Student: How does a nanobody grip a surface that mixes small polar side chains, charged groups and hydrophobic patches? The target is a LysR family transcriptional regulator from Gammaproteobacteria, possibly just one domain of it.

Target: MSSKKILQEPAARYFLEVVRSGSISEAASRLNVASSAISRQIAKLEASLDTLLFERTARGMQPSAAGELLAAYALRVQMDSDRLFR

Starting nanobody: QVQLVESGGGLAKPGGSLRLSCVATGTISSINAMGWYRQAPGKDRELVAEIQSNGRIFYADSVKGRFTISRDDAKNAVYLQMSDLKSEDTAVYYCNILLERRGRLSFADESYWGQGTRVTVSS

Predicted complex (target, then binder):
Amino acid sequence: MSSKKILQEPAARYFLEVVRSGSISEAASRLNVASSAISRQIAKLEASLDTLLFERTARGMQPSAAGELLAAYALRVQMDSDRLFR
Amino acid sequence: QVQLVESGGGLAKPGGSLRLSCVATGTISSINAMGWYRQAPGKDRELVAEIQSNGRIFYADSVKGRFTISRDDAKNAVYLQMSDLKSEDTAVYYCNILLERRGRLSFADESYWGQGTRVTVSS
């Protein structure tokens, strides 16, 4: 059984967009959703994994080590899913 | 250290209007977003409207064109003007603010909620 339950939609999309854009507000703009929705999904992920997924730096939000691993996993699941459901 | 005081709920007839207000007090840092959620009996809490610090506004599809969100930065207040009310708008409405988190404990914004103000729409 994969970790799909942890990264079910919309959490995977929201998480990856924060990784790409470096901020929750920019991710919210790009996804056309409320910032609070993204923040809540990321807080749920952090609680489920009992770890921080991002660090706030002078240059914005950057993935933590755990965040980098989760991003790689989420991208792999998306690629595998695309191959299975074409 | 943040308290949210909602007001303006009550009883309305279909087609009527209400204006909800929420004022944040206490130690208020950078506010990233302010908004309203609602929860009808037996349902999950759902987003109604949100206004971000950059001025971007989001509305749930069910309220677009009927509700208008606005903010007053000097008062740390957010308002929801509800017009053309329908019975399905009946719910407890909760104010929500997202404050920029300080320190290194978590990147996610700190989310604060009011205690709720009840809106009832019935004929």
């Amino acid at each position: 059984m994969s970790s799909k339950k942890i990264l079910q939609e919309p959490a995977a999309r929201y998480f990856l967009e924060v990784v790409r854009s470096g901020s929750i507000s920019e991710a919210a703009s790009r996804l056309n959703v409320a910032s609070s929705a993204i923040s809540r999904q990321i807080a749920k992920l952090e609680a489920s994994l009992d770890t921080l997924l991002f660090e706030r730096t002078a240059r914005g939000m950057q993935p933590s080590a755990a965040g980098e691993l989760l991003a790689a996993y989420a991208l792999r699941v998306q690629m595998d899913s695309d191959r299975l459901f074409r | 250290q943040v308290q949210l005081v909602e007001s303006g709920g009550g009883l309305a007839k279909p087609g009527g209007s209400l204006r909800l207000s929420c004022v944040a007090t206490g130690t208020i840092s950078s506010i990233n977003a302010m908004g309203w959620y609602r929860q009808a009996p037996g349902k999950d809490r759902e987003l109604v409207a949100e206004i971000q610090s950059n001025g971007r506004i989001f509305y749930a599809d069910s309220v677009k064109g009927r509700f208008t969100i606005s903010r007053d930065d000097a008062k740390n207040a957010v308002y929801l003007q509800m017009s053309d009310l329908k019975s399905e708008d009946t719910a407890v409405y909760y104010c929500n603010i997202l404050l920029e988190r300080r320190g290194r404990l978590s990147f996610a914004d700190e989310s604060y909620w009011g205690q709720g103000t009840r809106v009832t729409v019935s004929s």

Tutor: It has to cover the hydrophobic parts while finding partners for the polar groups it buries. All structures and outcomes here are computed, and none is measured. Residues are numbered sequentially along each chain, without an antibody scheme, and every change is in the binder.

Student: Starting from that design, what happens with Glu50Tyr in CDR2 and Ser106Phe in CDR3?

Tutor: The candidate is a poorer predicted binder. Glu50 lies against the target's Ala34 and Ser35, hydrogen bonding to the backbone of Ser35 and Ser36 and to the Ser36 side chain. Binder Ser106 only grazes target Leu52. With both replaced, no reliable pose emerges, and the two effects cannot be separated.

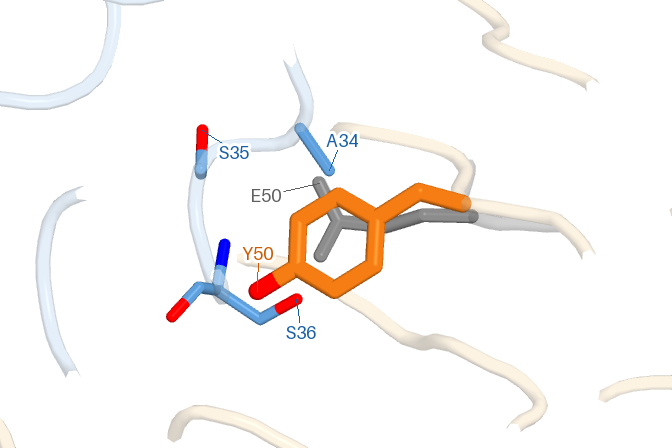
Glu50Tyr is overlaid on the earlier pose near target Ala34, Ser35 and Ser36, with the old side chain gray, the new one orange and target residues blue. In every panel, a dashed line is a polar contact in that particular model; the discussion ignores those that don't recur across predictions.

Student: What about Glu50Thr alone?

Tutor: It is inferior by the score, and its placement is uncertain. The target's Ser35 and Ser36 begin a helix, where exposed backbone NH groups typically welcome a carboxylate. Threonine is probably too short to supply the same hydrogen bonds, and it lacks the charge.

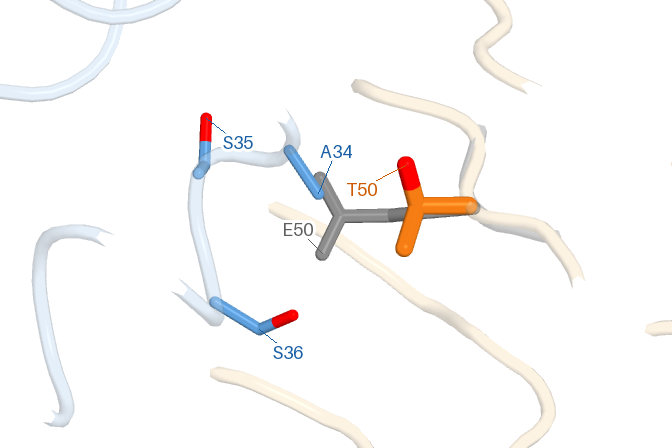
Glu50Thr is overlaid on the earlier pose beside target Ala34, Ser35 and Ser36.

Student: And Glu100Gln, in CDR3?

Tutor: The score is about level, so the running best stays. Glutamine still rests against the target's Arg56 but gives up glutamate's salt bridge, suggesting that this charge pair adds little here.

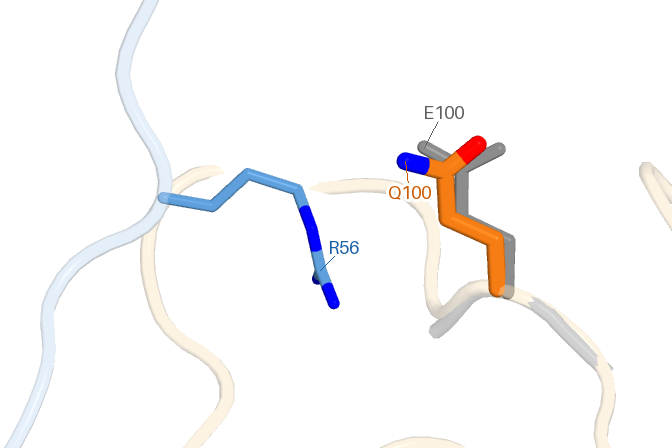
Glu100Gln is shown with target Arg56.

Student: How does Glu50Gln fare together with Phe107Glu, in CDR3?

Tutor: That pair makes a poorer predicted binder, with no dependable pose. Phe107 normally sits against the target's Ile42, Glu46, Phe54 and Met61, a largely hydrophobic patch that should suit a carboxylate badly. Glutamine at binder position 50 keeps the length but loses the charge. Either could be responsible.

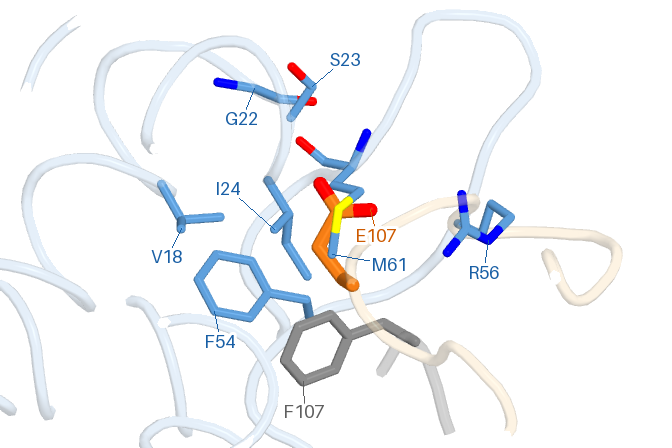
Phe107Glu is overlaid on the earlier pose near target Ile24, Phe54, Arg56 and Met61.

Student: Suppose the changes are Phe58Val in CDR2 and Asn96Pro in CDR3?

Tutor: By the score, the result is inferior. Phe58 covers the target's loop at Asn32, Val33 and Ala34, while binder Asn96 just brushes target Ser36. Valine offers less surface and proline may distort the backbone, but the modelled complex is too uncertain to say which matters.

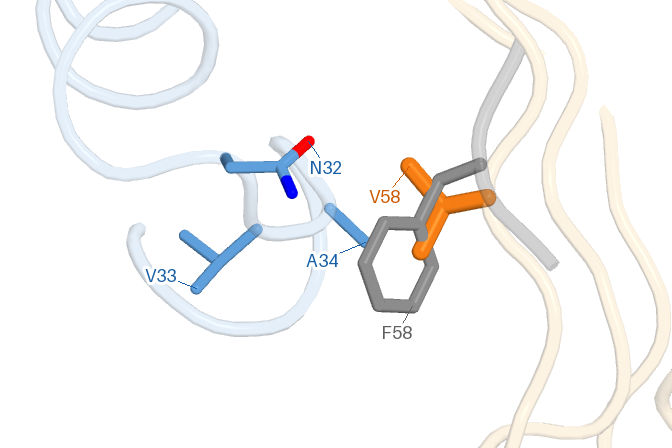
Phe58Val is shown with target Asn32, Val33 and Ala34.

Student: What do Asp109Glu and Ser111Met do, both in CDR3?

Tutor: They give a far better predicted binder, which becomes the running best. Ser111 has no stable contact, whereas methionine reaches the target's Ser39 and Arg40. Glu109 gives up aspartate's salt bridge to target Arg56. Elsewhere, binder Asn32 gains hydrogen bonds to target Ser25 and Ser35, and binder Tyr37 trades its hydrogen bond to Arg40 for packing. Methionine's added surface is a plausible cause, though neither change is tested alone.

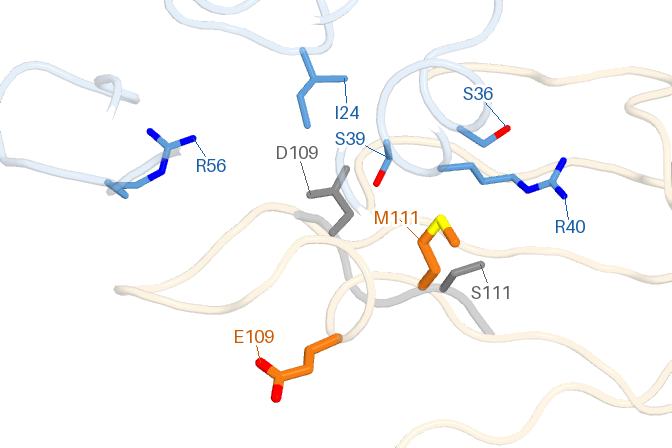
Ser111Met and Asp109Glu are shown with target Ser39, Arg40 and Arg56.

Student: On that background, what about Asn96Leu with Phe107Asp?

Tutor: This candidate is inferior by the score. Leu96 gains packing against the target's Ser36. However, Phe107 now nestles among target Ile24, Ser39, Ile42, Ala43, Phe54 and Met61, and aspartate merely skims Leu52 and Arg56. Vacating that hydrophobic patch probably outweighs the new contact.

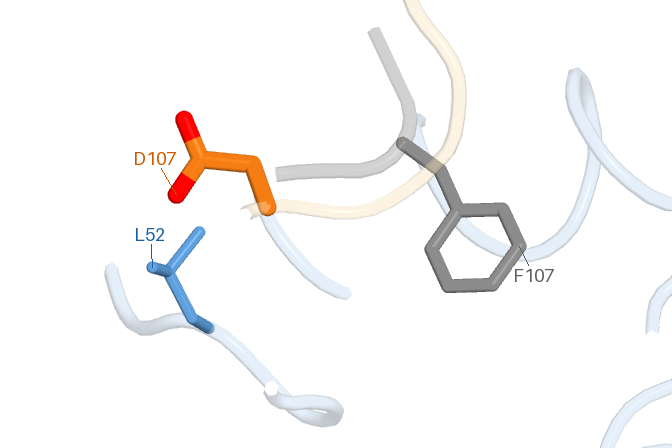
Phe107Asp is shown near target Leu52, with the old binder overlaid on the new pose.

Student: And Arg102Met, in CDR3?

Tutor: It is superior by the score and is carried forward. Arginine makes no lasting contact, while methionine lies along the target's Arg56, Thr57 and Ala58. Binder Glu110 also gains a salt bridge to that Arg56. A neutral, flexible chain can presumably settle beside the target's arginine where another positive charge would be repelled.

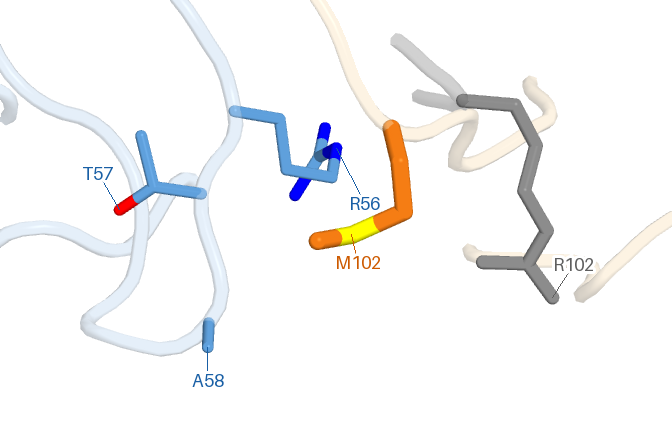
Arg102Met is shown with target Arg56, Thr57 and Ala58.

Student: How about Arg101Tyr, also in CDR3, with Phe107Lys?

Tutor: The outcome is a much poorer predicted binder. Tyr101 preserves arginine's backbone hydrogen bond to the target's Arg56. Lys107 abandons the hydrophobic patch, only brushing target Glu46 and Leu52, and binder Met102 and Gly103 lose their hold on Arg56. Losing the ring is the likelier cause, although the changes come together.

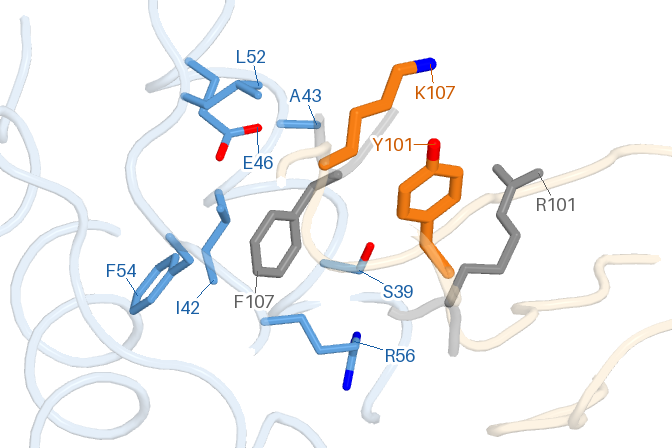
Phe107Lys and Arg101Tyr are shown with target Ile42, Glu46, Phe54 and Arg56.

Student: What if Met102Arg is combined with Leu105Tyr?

Tutor: That is far inferior by the score. Restoring arginine reduces the packing along the target's Arg56, Thr57 and Ala58 to a glancing touch on Arg56, and binder Glu110 loses its salt bridge. Tyr105, like leucine, hardly meets the target. This fits the earlier gain from methionine, though tyrosine may add to the loss.

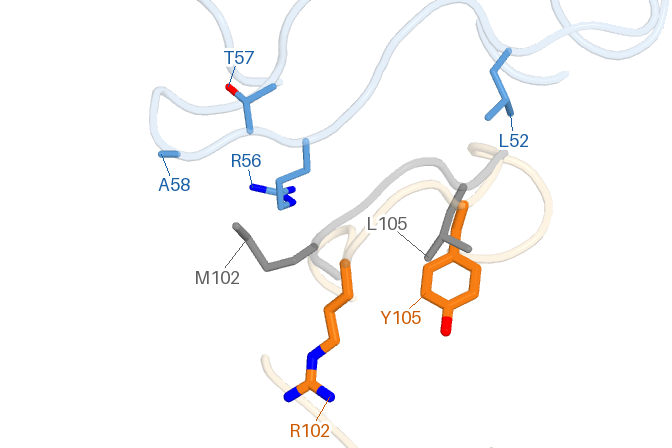
Met102Arg and Leu105Tyr are shown with target Leu52, Arg56, Thr57 and Ala58.

Student: What comes of Asn96Arg and Leu98Pro, both in CDR3?

Tutor: A far poorer predicted binder results, without a trustworthy pose. Leu98 ordinarily rests on the target's Ser35 and Ser39, and binder Asn96 scarcely reaches target Ser36. Proline could bend the base of the loop, or arginine could crowd the interface, but both are conjectures.

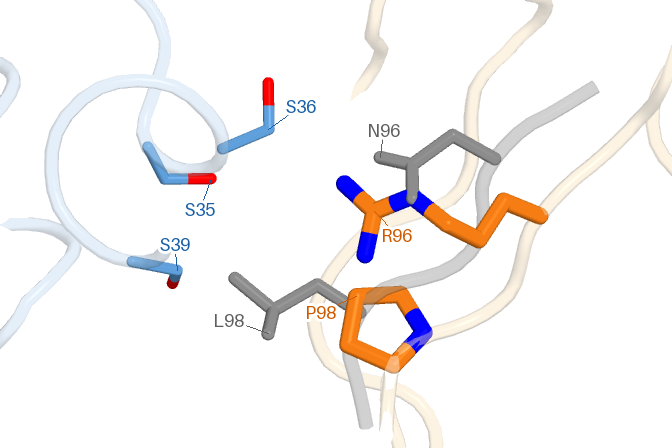
Leu98Pro and Asn96Arg are shown with target Ser35, Ser36 and Ser39.

Student: And Leu98Tyr by itself?

Tutor: By the score it is far inferior. Tyrosine leaves the target's Ser35 and Ser39, instead touching Ile24 and hydrogen bonding to Arg56. Target Ser35 loses its hydrogen bond from binder Asn32 and gains one from Glu50. The new contacts do not explain so large a drop, but leucine's compact fit against the helix may be what matters.

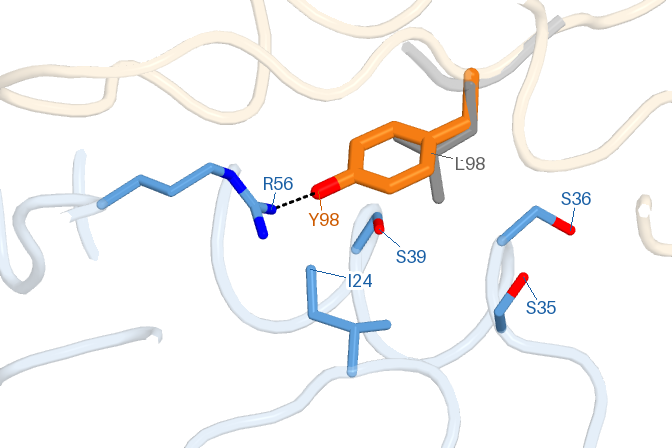
Leu98Tyr is shown with target Ile24, Ser35, Ser39 and Arg56.

Student: What about Leu98Asn with Arg56Leu, in the binder's CDR2?

Tutor: This is a much poorer predicted binder. Asn98 makes only faint contact with the target's Ser36 and Ser39, and Leu56 loses arginine's contact with target Ser29. Binder Asn32 and Gln52 stop hydrogen bonding to target Ser35, although binder Leu105 gains contact with target Phe54. A preference for leucine at position 98 fits, but the other change may contribute.

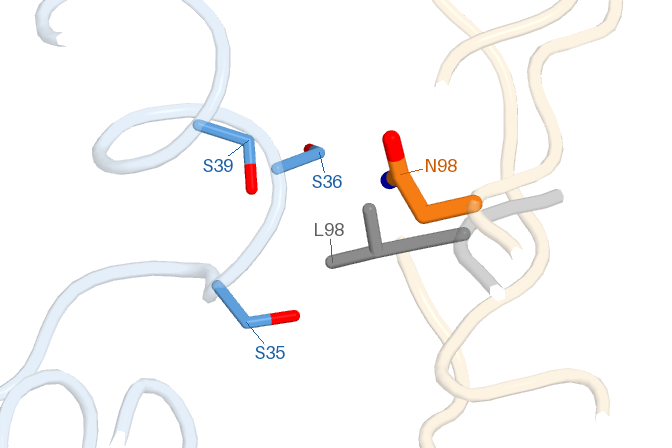
Leu98Asn is shown with target Ser35, Ser36 and Ser39.

Student: How does Glu50Ile do?

Tutor: It is far inferior by the score, and no convincing pose forms. Isoleucine's side chain cannot make glutamate's hydrogen bonds to the target's Ser35 and Ser36. Together with the tyrosine, threonine and glutamine candidates, this suggests that the helix end wants a carboxylate with enough reach.

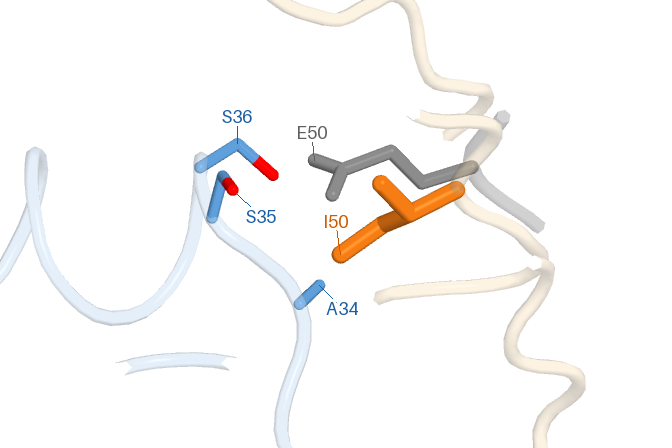
Glu50Ile is overlaid on the earlier pose beside target Ala34, Ser35 and Ser36.

Student: And Gly103Val, in CDR3, with Met111Gln?

Tutor: Together they make a far poorer predicted binder. Gly103 forms a backbone-to-backbone hydrogen bond with the target's Arg56, which valine loses, perhaps because it cannot adopt glycine's conformation. Gln111 swaps packing on target Ser39 and Arg40 for a hydrogen bond to the Ser36 backbone. Binder Arg104 also loses its salt bridge to target Glu55. The damage could come from either change.

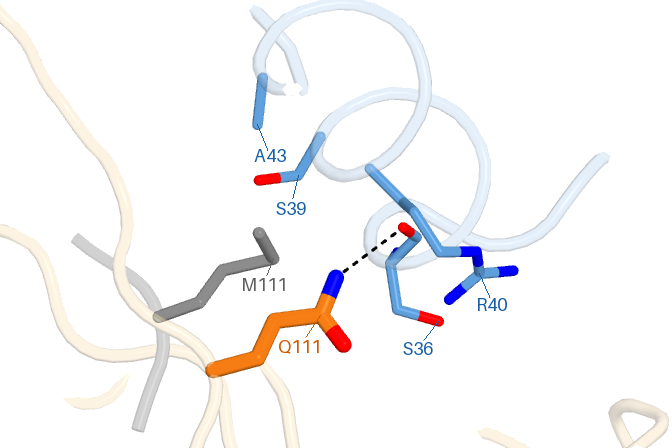
Met111Gln is shown with target Ser36, Ser39, Arg40 and Ala43.

Student: What happens with Ser106Trp and Glu110Gln, both in CDR3?

Tutor: The candidate is superior by the score, and both changes are kept. Serine hardly reaches the target, whereas tryptophan spreads across its Glu46, Asp50, Thr51 and Leu52, and binder Phe107 gains packing on Glu46. Gln110 gives up the salt bridge to target Arg56. The broad ring probably more than compensates, though its effect is not isolated.

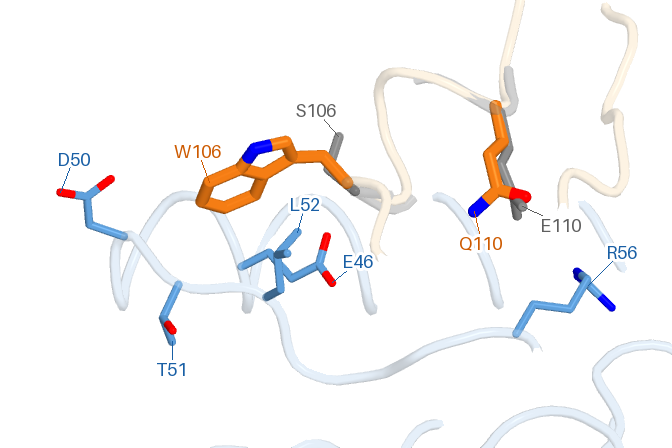
Ser106Trp and Glu110Gln are shown with target Glu46, Asp50, Thr51, Leu52 and Arg56.

Student: Which design is best overall?

Tutor: That one, carrying Arg102Met, Ser106Trp, Asp109Glu, Glu110Gln and Ser111Met. It is a far better predicted binder than the start, with a confidently modelled interface.

Final nanobody: QVQLVESGGGLAKPGGSLRLSCVATGTISSINAMGWYRQAPGKDRELVAEIQSNGRIFYADSVKGRFTISRDDAKNAVYLQMSDLKSEDTAVYYCNILLERMGRLWFAEQMYWGQGTRVTVSS

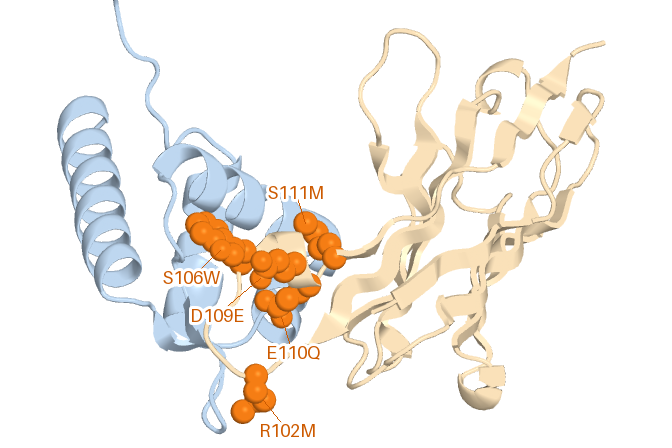
The final complex is shown with the target pale blue, the binder pale orange and the side chains that differ from the start as orange spheres.

Student: So what does this target want from a binder?

Tutor: The predictions favor Glu50 as a polar anchor at the target's Ser35 and Ser36, with compact Leu98 against the same helix and Met102 along target Arg56 and Thr57. With less certainty, because the evidence comes from paired changes, they favor aromatic Phe107 in the hydrophobic patch, Trp106 over target Leu52 and its neighbors, Met111 against target Ser39 and Arg40, Phe58 on target Val33 and Ala34, and glycine at binder position 103.

They argue against removing the binder's carboxylate at 50, putting a charge at 107, using arginine at 102 or replacing leucine at 98. Individual salt bridges to the target's Arg56 appear dispensable, so the predictions favor keeping the polar anchor and extending close packing around it.